Student: Which surface of the target does this binder cover?

Tutor: The target is Mth938-like domain-containing protein, and the binder, an antibody Fv, covers a patch of strands together with a neighboring helix and loops. Hydrophobic side chains lie there among charged ones, most of them acidic. All structures and binding effects here are computed predictions, not experimental measurements.

Student: The target sequence is: MIDSYRFGRIVIDGEEYTSDVIVYQDRVDGGWWRREGHTLRKEDLKDVLEGSPRLLIIGTGAYGRMKVPDETRRFIESRGIELQILKTGEACEAYNRLPDKEGAVAALHLTC

The starting design is: VH: QVQLQESGPGLVKPSQTLSLTCSFSGFGNRIRYSELGWIRQPSGKGLEWLAYIYNPRNINYNPSLKSRLTISKDTSKNQVSLKITSVTAADTAVYFCAREFLGSLNYWGQGTLVTVSS VL: DIQMTQSTSSLSASVGDRVTITCRASQRIDNKLAWYQQKPGKAVKLLIYYASSLRSGVPSRFSGSGSGTDYTLTISSLQQEDFATYFCQQFEGYPVTFGQGTKLEIK

Predicted structure:
Amino acid sequence: MIDSYRFGRIVIDGEEYTSDVIVYQDRVDGGWWRREGHTLRKEDLKDVLEGSPRLLIIGTGAYGRMKVPDETRRFIESRGIELQILKTGEACEAYNRLPDKEGAVAALHLTC
Amino acid sequence: QVQLQESGPGLVKPSQTLSLTCSFSGFGNRIRYSELGWIRQPSGKGLEWLAYIYNPRNINYNPSLKSRLTISKDTSKNQVSLKITSVTAADTAVYFCAREFLGSLNYWGQGTLVTVSS
Amino acid sequence: DIQMTQSTSSLSASVGDRVTITCRASQRIDNKLAWYQQKPGKAVKLLIYYASSLRSGVPSRFSGSGSGTDYTLTISSLQQEDFATYFCQQFEGYPVTFGQGTKLEIK
Repeated sequence: MIDSYRFGRIVIDGEEYTSDVIVYQDRVDGGWWRREGHTLRKEDLKDVLEGSPRLLIIGTGAYGRMKVPDETRRFIESRGIELQILKTGEACEAYNRLPDKEGAVAALHLTC
Repeated sequence: QVQLQESGPGLVKPSQTLSLTCSFSGFGNRIRYSELGWIRQPSGKGLEWLAYIYNPRNINYNPSLKSRLTISKDTSKNQVSLKITSVTAADTAVYFCAREFLGSLNYWGQGTLVTVSS
Repeated sequence: DIQMTQSTSSLSASVGDRVTITCRASQRIDNKLAWYQQKPGKAVKLLIYYASSLRSGVPSRFSGSGSGTDYTLTISSLQQEDFATYFCQQFEGYPVTFGQGTKLEIK
């Protein structure tokens, strides 16, 4: 599914993306952005959360510098969503290791 | 809220089949999407992974024990089961069920002791 | 098979001490490592996943570090409830394997 990742570049199903992405079971949103570029807020995940996923994997950048505040984490978990927060390289590997991607979403920050 | 509970025979005679069941509560519909498995610990020794199951097409066994192991999952009953055939004293251990999630085991039962009399 | 070695089987410490427990893999595991706490009569607890990510609800005095083959669990200020046995686990490859454990005892 995710073919490769390095700082600022991801290839998914043969397609290259150089901006942050949200990976769904059957599509990729290649234009994901956040109001505060290095802090993830619940508002940045509106489309994801409306889909009521069972699992959300958050990639915090190659060096893990994107912050996921406790408030954001608690909000996601309060909706019954299982949450994993990893550096983006590890998040890609975790997503690919899933035996079933149904209801699984990866929100991936590609740079720092 | 999430709870895993092992059930086993306590005592099994050599050469017989050991059967274990793990019951899950608090998972809701997550059990359908859960990789579940078994780990054992002989007295005073380390942990040994036995098997994981996601569904009948996604089963992994410890290769050293594969010929003797059968794991199954019944989502309608919220259960996973393990059978170990032809048991010996080496199979005496505390048996844990657990849930695997992205490589790690995020929920464990308390374990059940199985003794194989020799 | 990937062997996981915890070179110290038992470790004595006092409340307030900084404690480091080590785990070595027989080959590179690329941070695919977890740390567990085991106490008699209680369910095993996951502490750390992917070498350094703290599980939700685990106290911040626990941390994980390392890369390649060498990994550590650190308890920055030991508390009474931290006396337990600690295991590492690799999930780079099958069979899944564990370290033999490090028992942390009161001095």

How are the residues named?

Tutor: Numbering runs sequentially along each chain, without an antibody scheme. Binder residues are marked heavy or light, and unmarked residues belong to the target.

Student: What happens with heavy L102S, light Y50I and light S56E?

Tutor: Heavy L102, in CDR-H3, nestles against target I57, Q84, A94 and L98. In CDR-L2, light Y50 lies on L86 and E90, while light S56 grazes R73 and E77. Predicted affinity falls sharply, and no reliable bound arrangement emerges. Losing the leucine's hydrophobic contact and the tyrosine's broad ring is a plausible cause, though their effects cannot be separated.

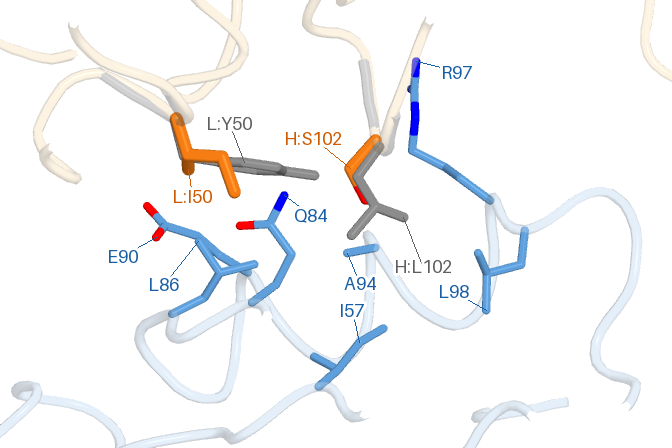
Heavy L102S and light Y50I are overlaid on the earlier pose, with old side chains gray, new ones orange, and target residues including I57, L86, E90 and L98 blue. Dashes in these pictures mark polar contacts in a single prediction; the discussion ignores those that don't recur across predictions.

Student: And heavy N106D alone?

Tutor: Heavy N106, in CDR-H3, only brushes target E82. Predicted binding is greatly reduced, and the binder cannot be placed with confidence. Aspartate is about the size of asparagine, so the likely trouble is its negative charge beside E82.

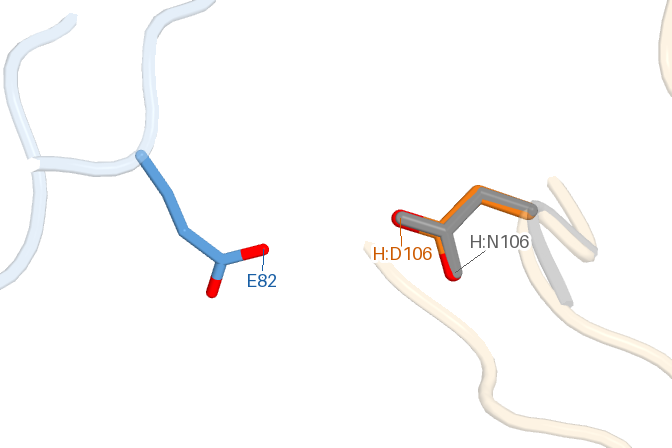
Heavy N106D is overlaid on the earlier pose beside target E82.

Student: What about heavy Y33D, heavy F101N and light S56D?

Tutor: Heavy Y33, in CDR-H1, rests against R54 and E102, and heavy F101, in CDR-H3, covers the strand residues L55, E82 and Q84. Light S56 skims R73 and E77. This variant is expected to be a far weaker binder, with no dependable pose. It probably suffers from giving up two packing rings while bringing acids near target glutamates.

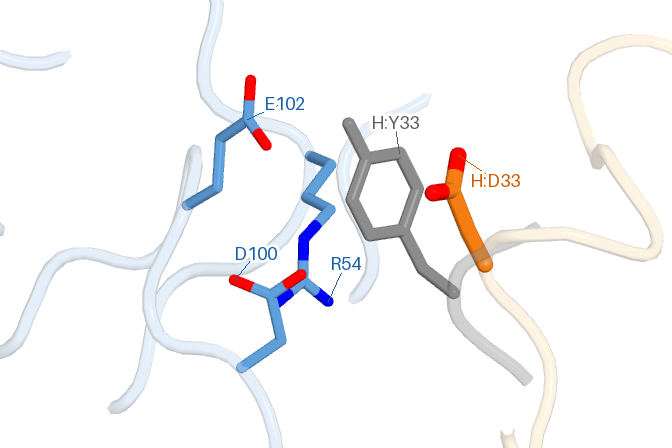
Heavy Y33D is overlaid on the earlier pose near target R54, D100 and E102.

Student: How do heavy Y54F, light S53E and light F91V fare?

Tutor: Heavy Y54, in CDR-H2, lies against P99 and D100 and hydrogen bonds to D100. Light S53 is just in reach of I85 and L86, and light F91, in CDR-L3, makes a backbone hydrogen bond to R97. The modelled interface deteriorates badly, leaving the pose uncertain. Removing the hydroxyl from heavy Y54 may matter, but so may the added acid or the smaller side chain at light 91.

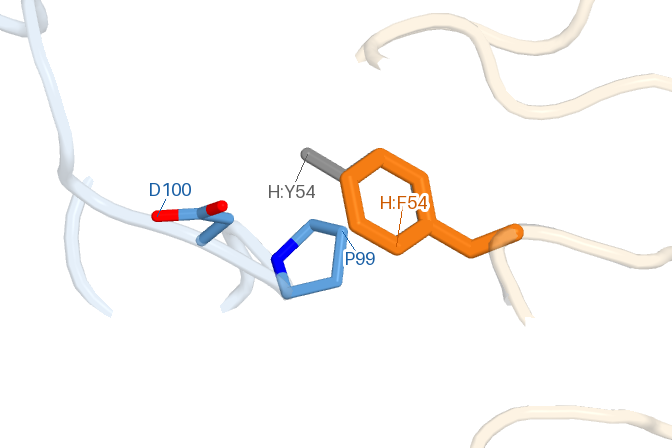
Heavy Y54F is overlaid on the earlier pose next to target P99 and D100.

Student: What comes of heavy Y54I, heavy F101L and light K32E?

Tutor: Heavy Y54 meets P99 and D100, heavy F101 meets L55, E82 and Q84, and light K32, in CDR-L1, forms a salt bridge with E93. Predicted affinity falls steeply, and there is no trustworthy pose to inspect. Reversing the charge opposite E93 is a natural suspect, although no single change can be blamed.

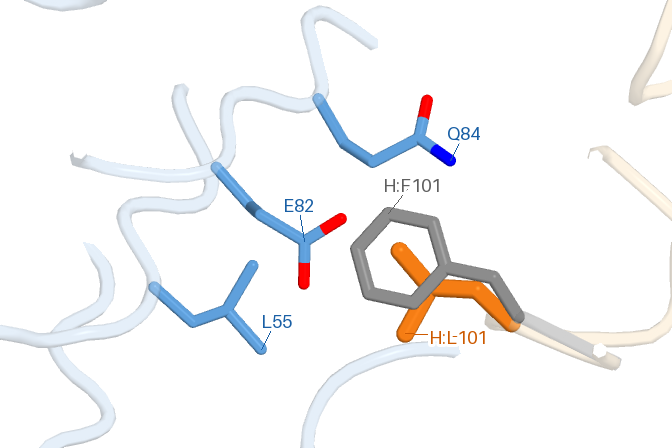
Heavy F101L is overlaid on the earlier pose with target L55, E82 and Q84.

Student: And heavy R30N, heavy L102I and light S53N?

Tutor: Heavy R30, in CDR-H1, leans on E82 and forms a salt bridge with it. Heavy L102 contacts I57, Q84, A94 and L98, and light S53 grazes I85 and L86. Predicted binding is improved, so this becomes the best design so far. Heavy N30 has no lasting contact, heavy I102 keeps I57, Q84 and A94, and light N53 brushes I85, L86 and E90. Isoleucine preserves the hydrophobic character, but the contacts do not explain the gain.

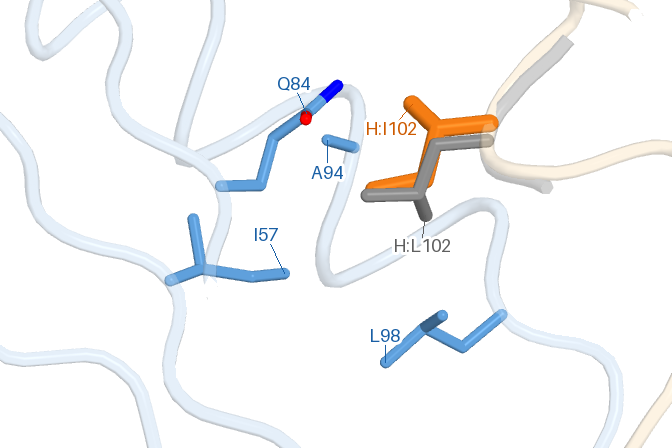
Heavy L102I is shown among target I57, Q84, A94 and L98.

Student: On that design, what does heavy G103K do?

Tutor: Heavy G103, in CDR-H3, scarcely reaches R97. Predicted binding is essentially unchanged, and the glycine stays. The lysine lies against R97, while light K32 also ends up near that arginine. Added packing may be offset by the crowding of positive charges.

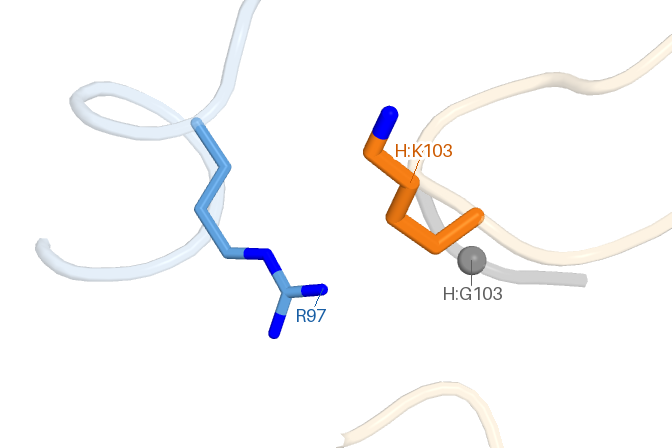
Heavy G103K is shown beside target R97.

Student: What about heavy F101L by itself?

Tutor: Heavy F101 sits against L55, E82 and Q84. Predicted affinity rises markedly, and the change is carried forward. Leucine keeps L55 and Q84 but leaves E82. Elsewhere, heavy Y33 gains contact with D100, heavy I102 reaches L98, and light S56 hydrogen bonds to E77. The smaller side chain may let the surrounding loops settle closer. This suggests that the earlier variant containing it suffered from its other changes, though the background differed too.

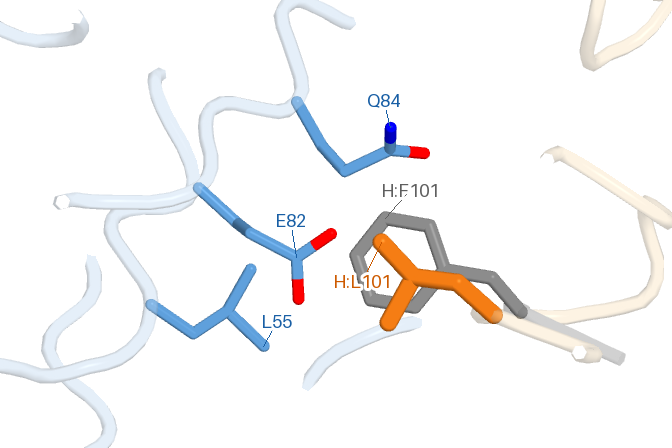
Heavy F101L is shown against target L55, E82 and Q84.

Student: How about heavy R99Y, heavy L101I and light S56R?

Tutor: Heavy R99, in CDR-H3, forms a salt bridge with E82, heavy L101 touches L55 and Q84, and light S56 bonds to E77. Together the changes are predicted to diminish binding severely, with no reliable placement. The loss of the positive partner for E82 could be responsible, as could a poorer fit of isoleucine or of the bulky new arginine.

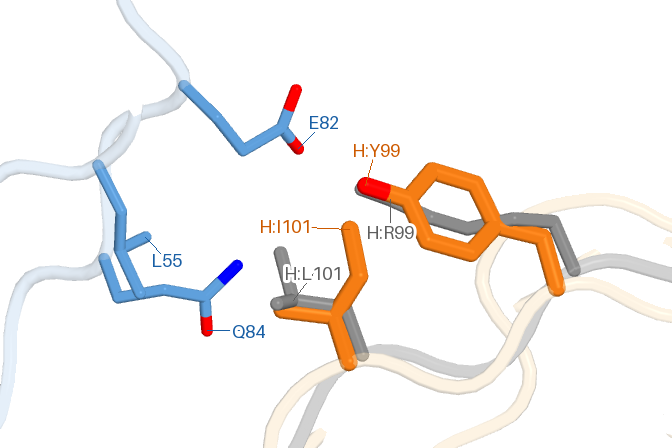
Heavy L101I and heavy R99Y are shown with target L55, E82 and Q84.

Student: And heavy R32N?

Tutor: Heavy R32, in CDR-H1, makes a salt bridge with E102. Predicted affinity stays about level, and the change is not kept. Asparagine finds no stable contact, so that bridge seems to contribute little, perhaps because water competes for both charges.

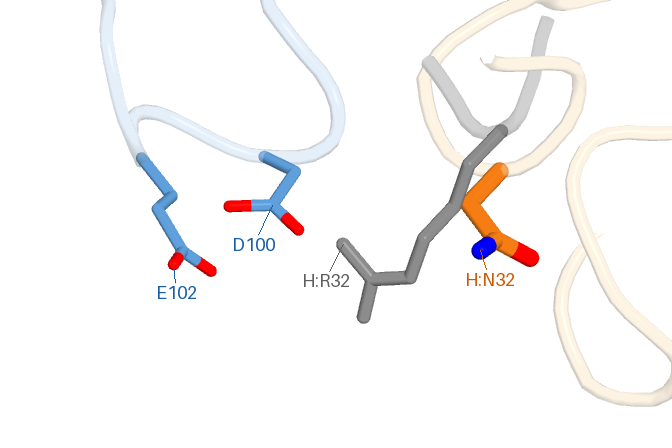
Heavy R32N is shown near target D100 and E102.

Student: What follows from heavy N30T, heavy Y33R and heavy R99S?

Tutor: Heavy N30 brushes R54. Heavy Y33 lies across R54, D100 and E102, hydrogen bonding to E102, and heavy R99 pairs with E82. Predicted binding is heavily reduced, and the pose is unresolved. Serine cannot replace the salt bridge, and arginine at heavy 33 may be repelled by R54.

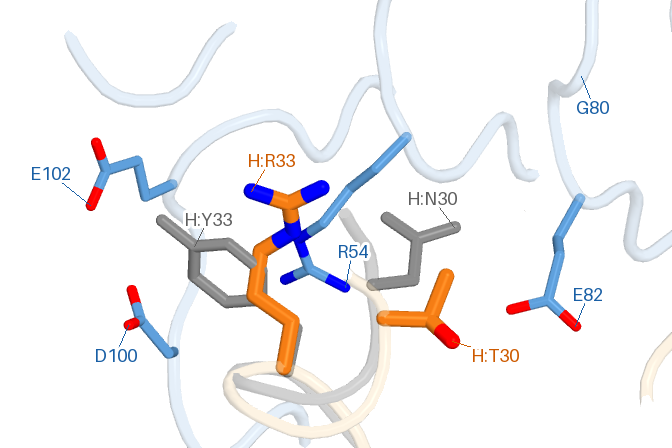
Heavy Y33R and heavy N30T are overlaid on the earlier pose near target R54, E82, D100 and E102.

Student: What if heavy Y33R comes with heavy N30E and heavy I102R?

Tutor: Heavy N30 and heavy Y33 start with those same contacts, and heavy I102 fits against I57, Q84, A94 and L98. A much weaker binder is expected, with no convincing pose. A long, charged side chain probably suits that largely hydrophobic patch poorly, and the ring at heavy 33 is again missing.

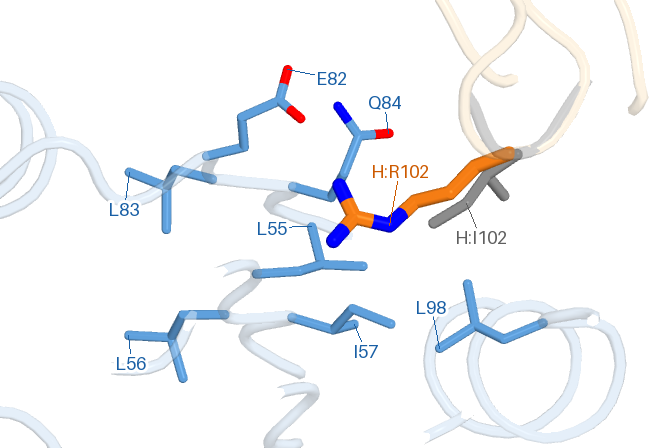
Heavy I102R is overlaid on the earlier pose among target L55, I57, Q84 and L98.

Student: What about heavy Y33F, heavy E35I and light N53S?

Tutor: Heavy Y33 covers R54, D100 and E102, with its hydrogen bond to E102. Heavy E35, also in CDR-H1, has no persistent contact, and light N53 skims I85, L86 and E90. The modelled interface improves, and all three changes enter the best design so far.

Heavy F33 keeps the ring's packing without the hydrogen bond, heavy I35 meets P99, and the restored light S53 bonds to the backbone of I85. Trading an acid for a hydrophobic side chain near this acidic loop may help, but no variant isolates that change.

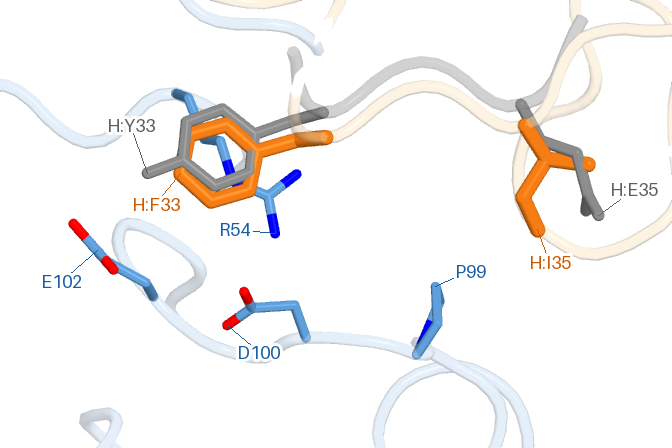
Heavy Y33F and heavy E35I are shown with target R54, P99, D100 and E102.

Student: How do heavy R32P, heavy Y54M and light K32R compare?

Tutor: Heavy R32 pairs with E102, heavy Y54 rests on P99 and D100 and bonds to the latter, and light K32 pairs with E93. Predicted affinity falls, so none is kept.

Heavy P32 loses E102, heavy M54 retains only P99, and heavy I35 comes away from P99. Light R32 keeps the salt bridge but sits close to the similarly charged R97. Heavy N30 gains packing and a hydrogen bond to the backbone of R54, and light Y50 gains packing with E93, apparently too little to offset the looser hold on the P99 loop.

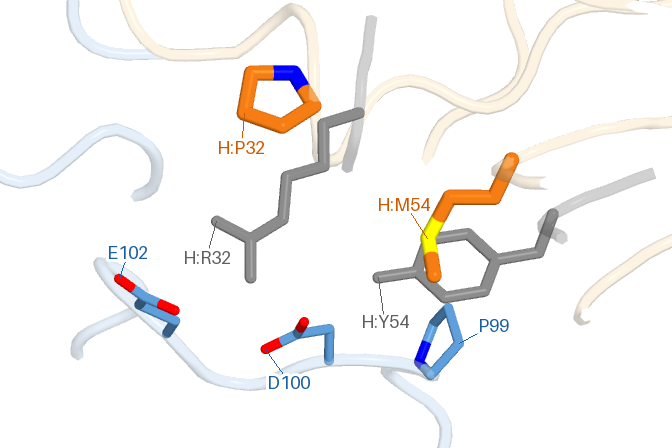
Heavy Y54M and heavy R32P are shown beside target P99, D100 and E102.

Student: And heavy F33Y, heavy I102F and light N31S?

Tutor: Heavy F33 contacts R54, D100 and E102, and heavy I102 contacts I57, Q84, A94 and L98. Light N31, in CDR-L1, hydrogen bonds to E90. The variant is predicted to diminish binding greatly and is set aside.

Heavy Y33 regains its bond to E102, and heavy F102 additionally reaches L55. Light K32 and light Y50 gain packing with E93, the latter also with A94. However, light S31 only grazes E90, light Y49 leaves Q84, and light S53 loses its bond to I85. The larger ring may shift the light chain off the strand, and the lost bond to E90 may add to the cost.

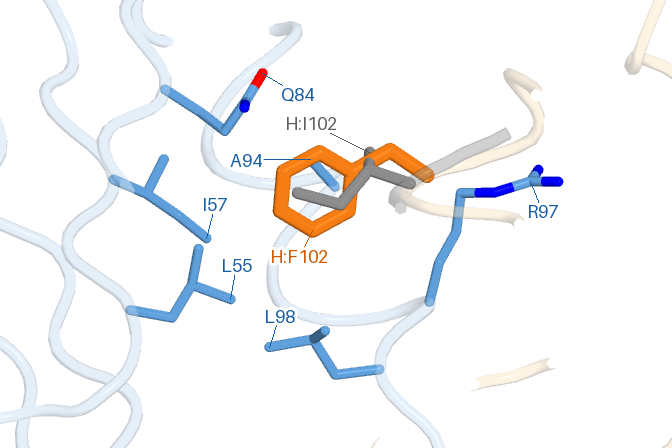
Heavy I102F is shown among target L55, I57, Q84, A94, R97 and L98.

Student: Which design is best overall?

Tutor: It is the one carrying heavy R30N, heavy Y33F, heavy E35I, heavy F101L and heavy L102I. Its interface is modelled with confidence, and it is expected to be a far stronger binder than the start.

Its sequence is: VH: QVQLQESGPGLVKPSQTLSLTCSFSGFGNNIRFSILGWIRQPSGKGLEWLAYIYNPRNINYNPSLKSRLTISKDTSKNQVSLKITSVTAADTAVYFCARELIGSLNYWGQGTLVTVSS VL: DIQMTQSTSSLSASVGDRVTITCRASQRIDNKLAWYQQKPGKAVKLLIYYASSLRSGVPSRFSGSGSGTDYTLTISSLQQEDFATYFCQQFEGYPVTFGQGTKLEIK

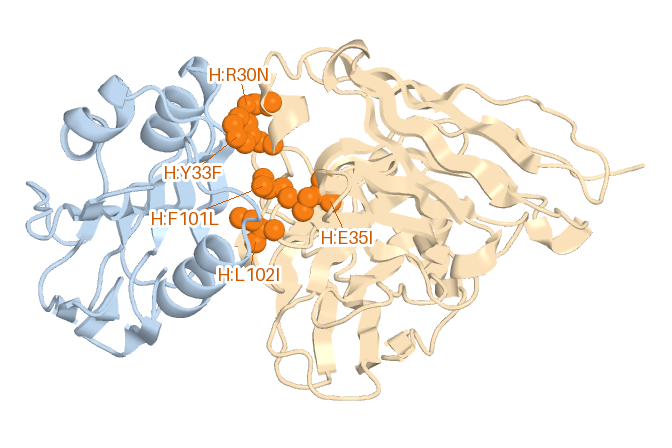
The whole final complex shows the target in pale blue and the binder in pale orange, with side chains that differ from the start as orange spheres.

Student: So what does this target want from a binder?

Tutor: The predictions favor medium-sized aliphatic side chains in CDR-H3: leucine at heavy 101 against L55 and Q84, and isoleucine at heavy 102 against I57, Q84, A94 and L98. Only the leucine's benefit is isolated. Around the P99 loop, they favor an aromatic ring at heavy 33, isoleucine at heavy 35 and tyrosine at heavy 54, though that evidence comes from combined changes.

The target's acids take positive or neutral polar partners. Heavy R99 and heavy N106 meet E82, light N31 meets E90, light K32 meets E93, and light S56 meets E77. Light Y49, in the framework, and light Y50 cover L86, while light S53 bonds to the backbone of I85. The salt bridges from heavy 30 and heavy 32 appear dispensable.

The clearest thing to avoid is an acid at heavy 106, beside E82. With less certainty, the predictions also disfavor an acid opposite E93, the removal of heavy R99, a charge at heavy 33, and a small polar, charged or bulky aromatic side chain at heavy 102.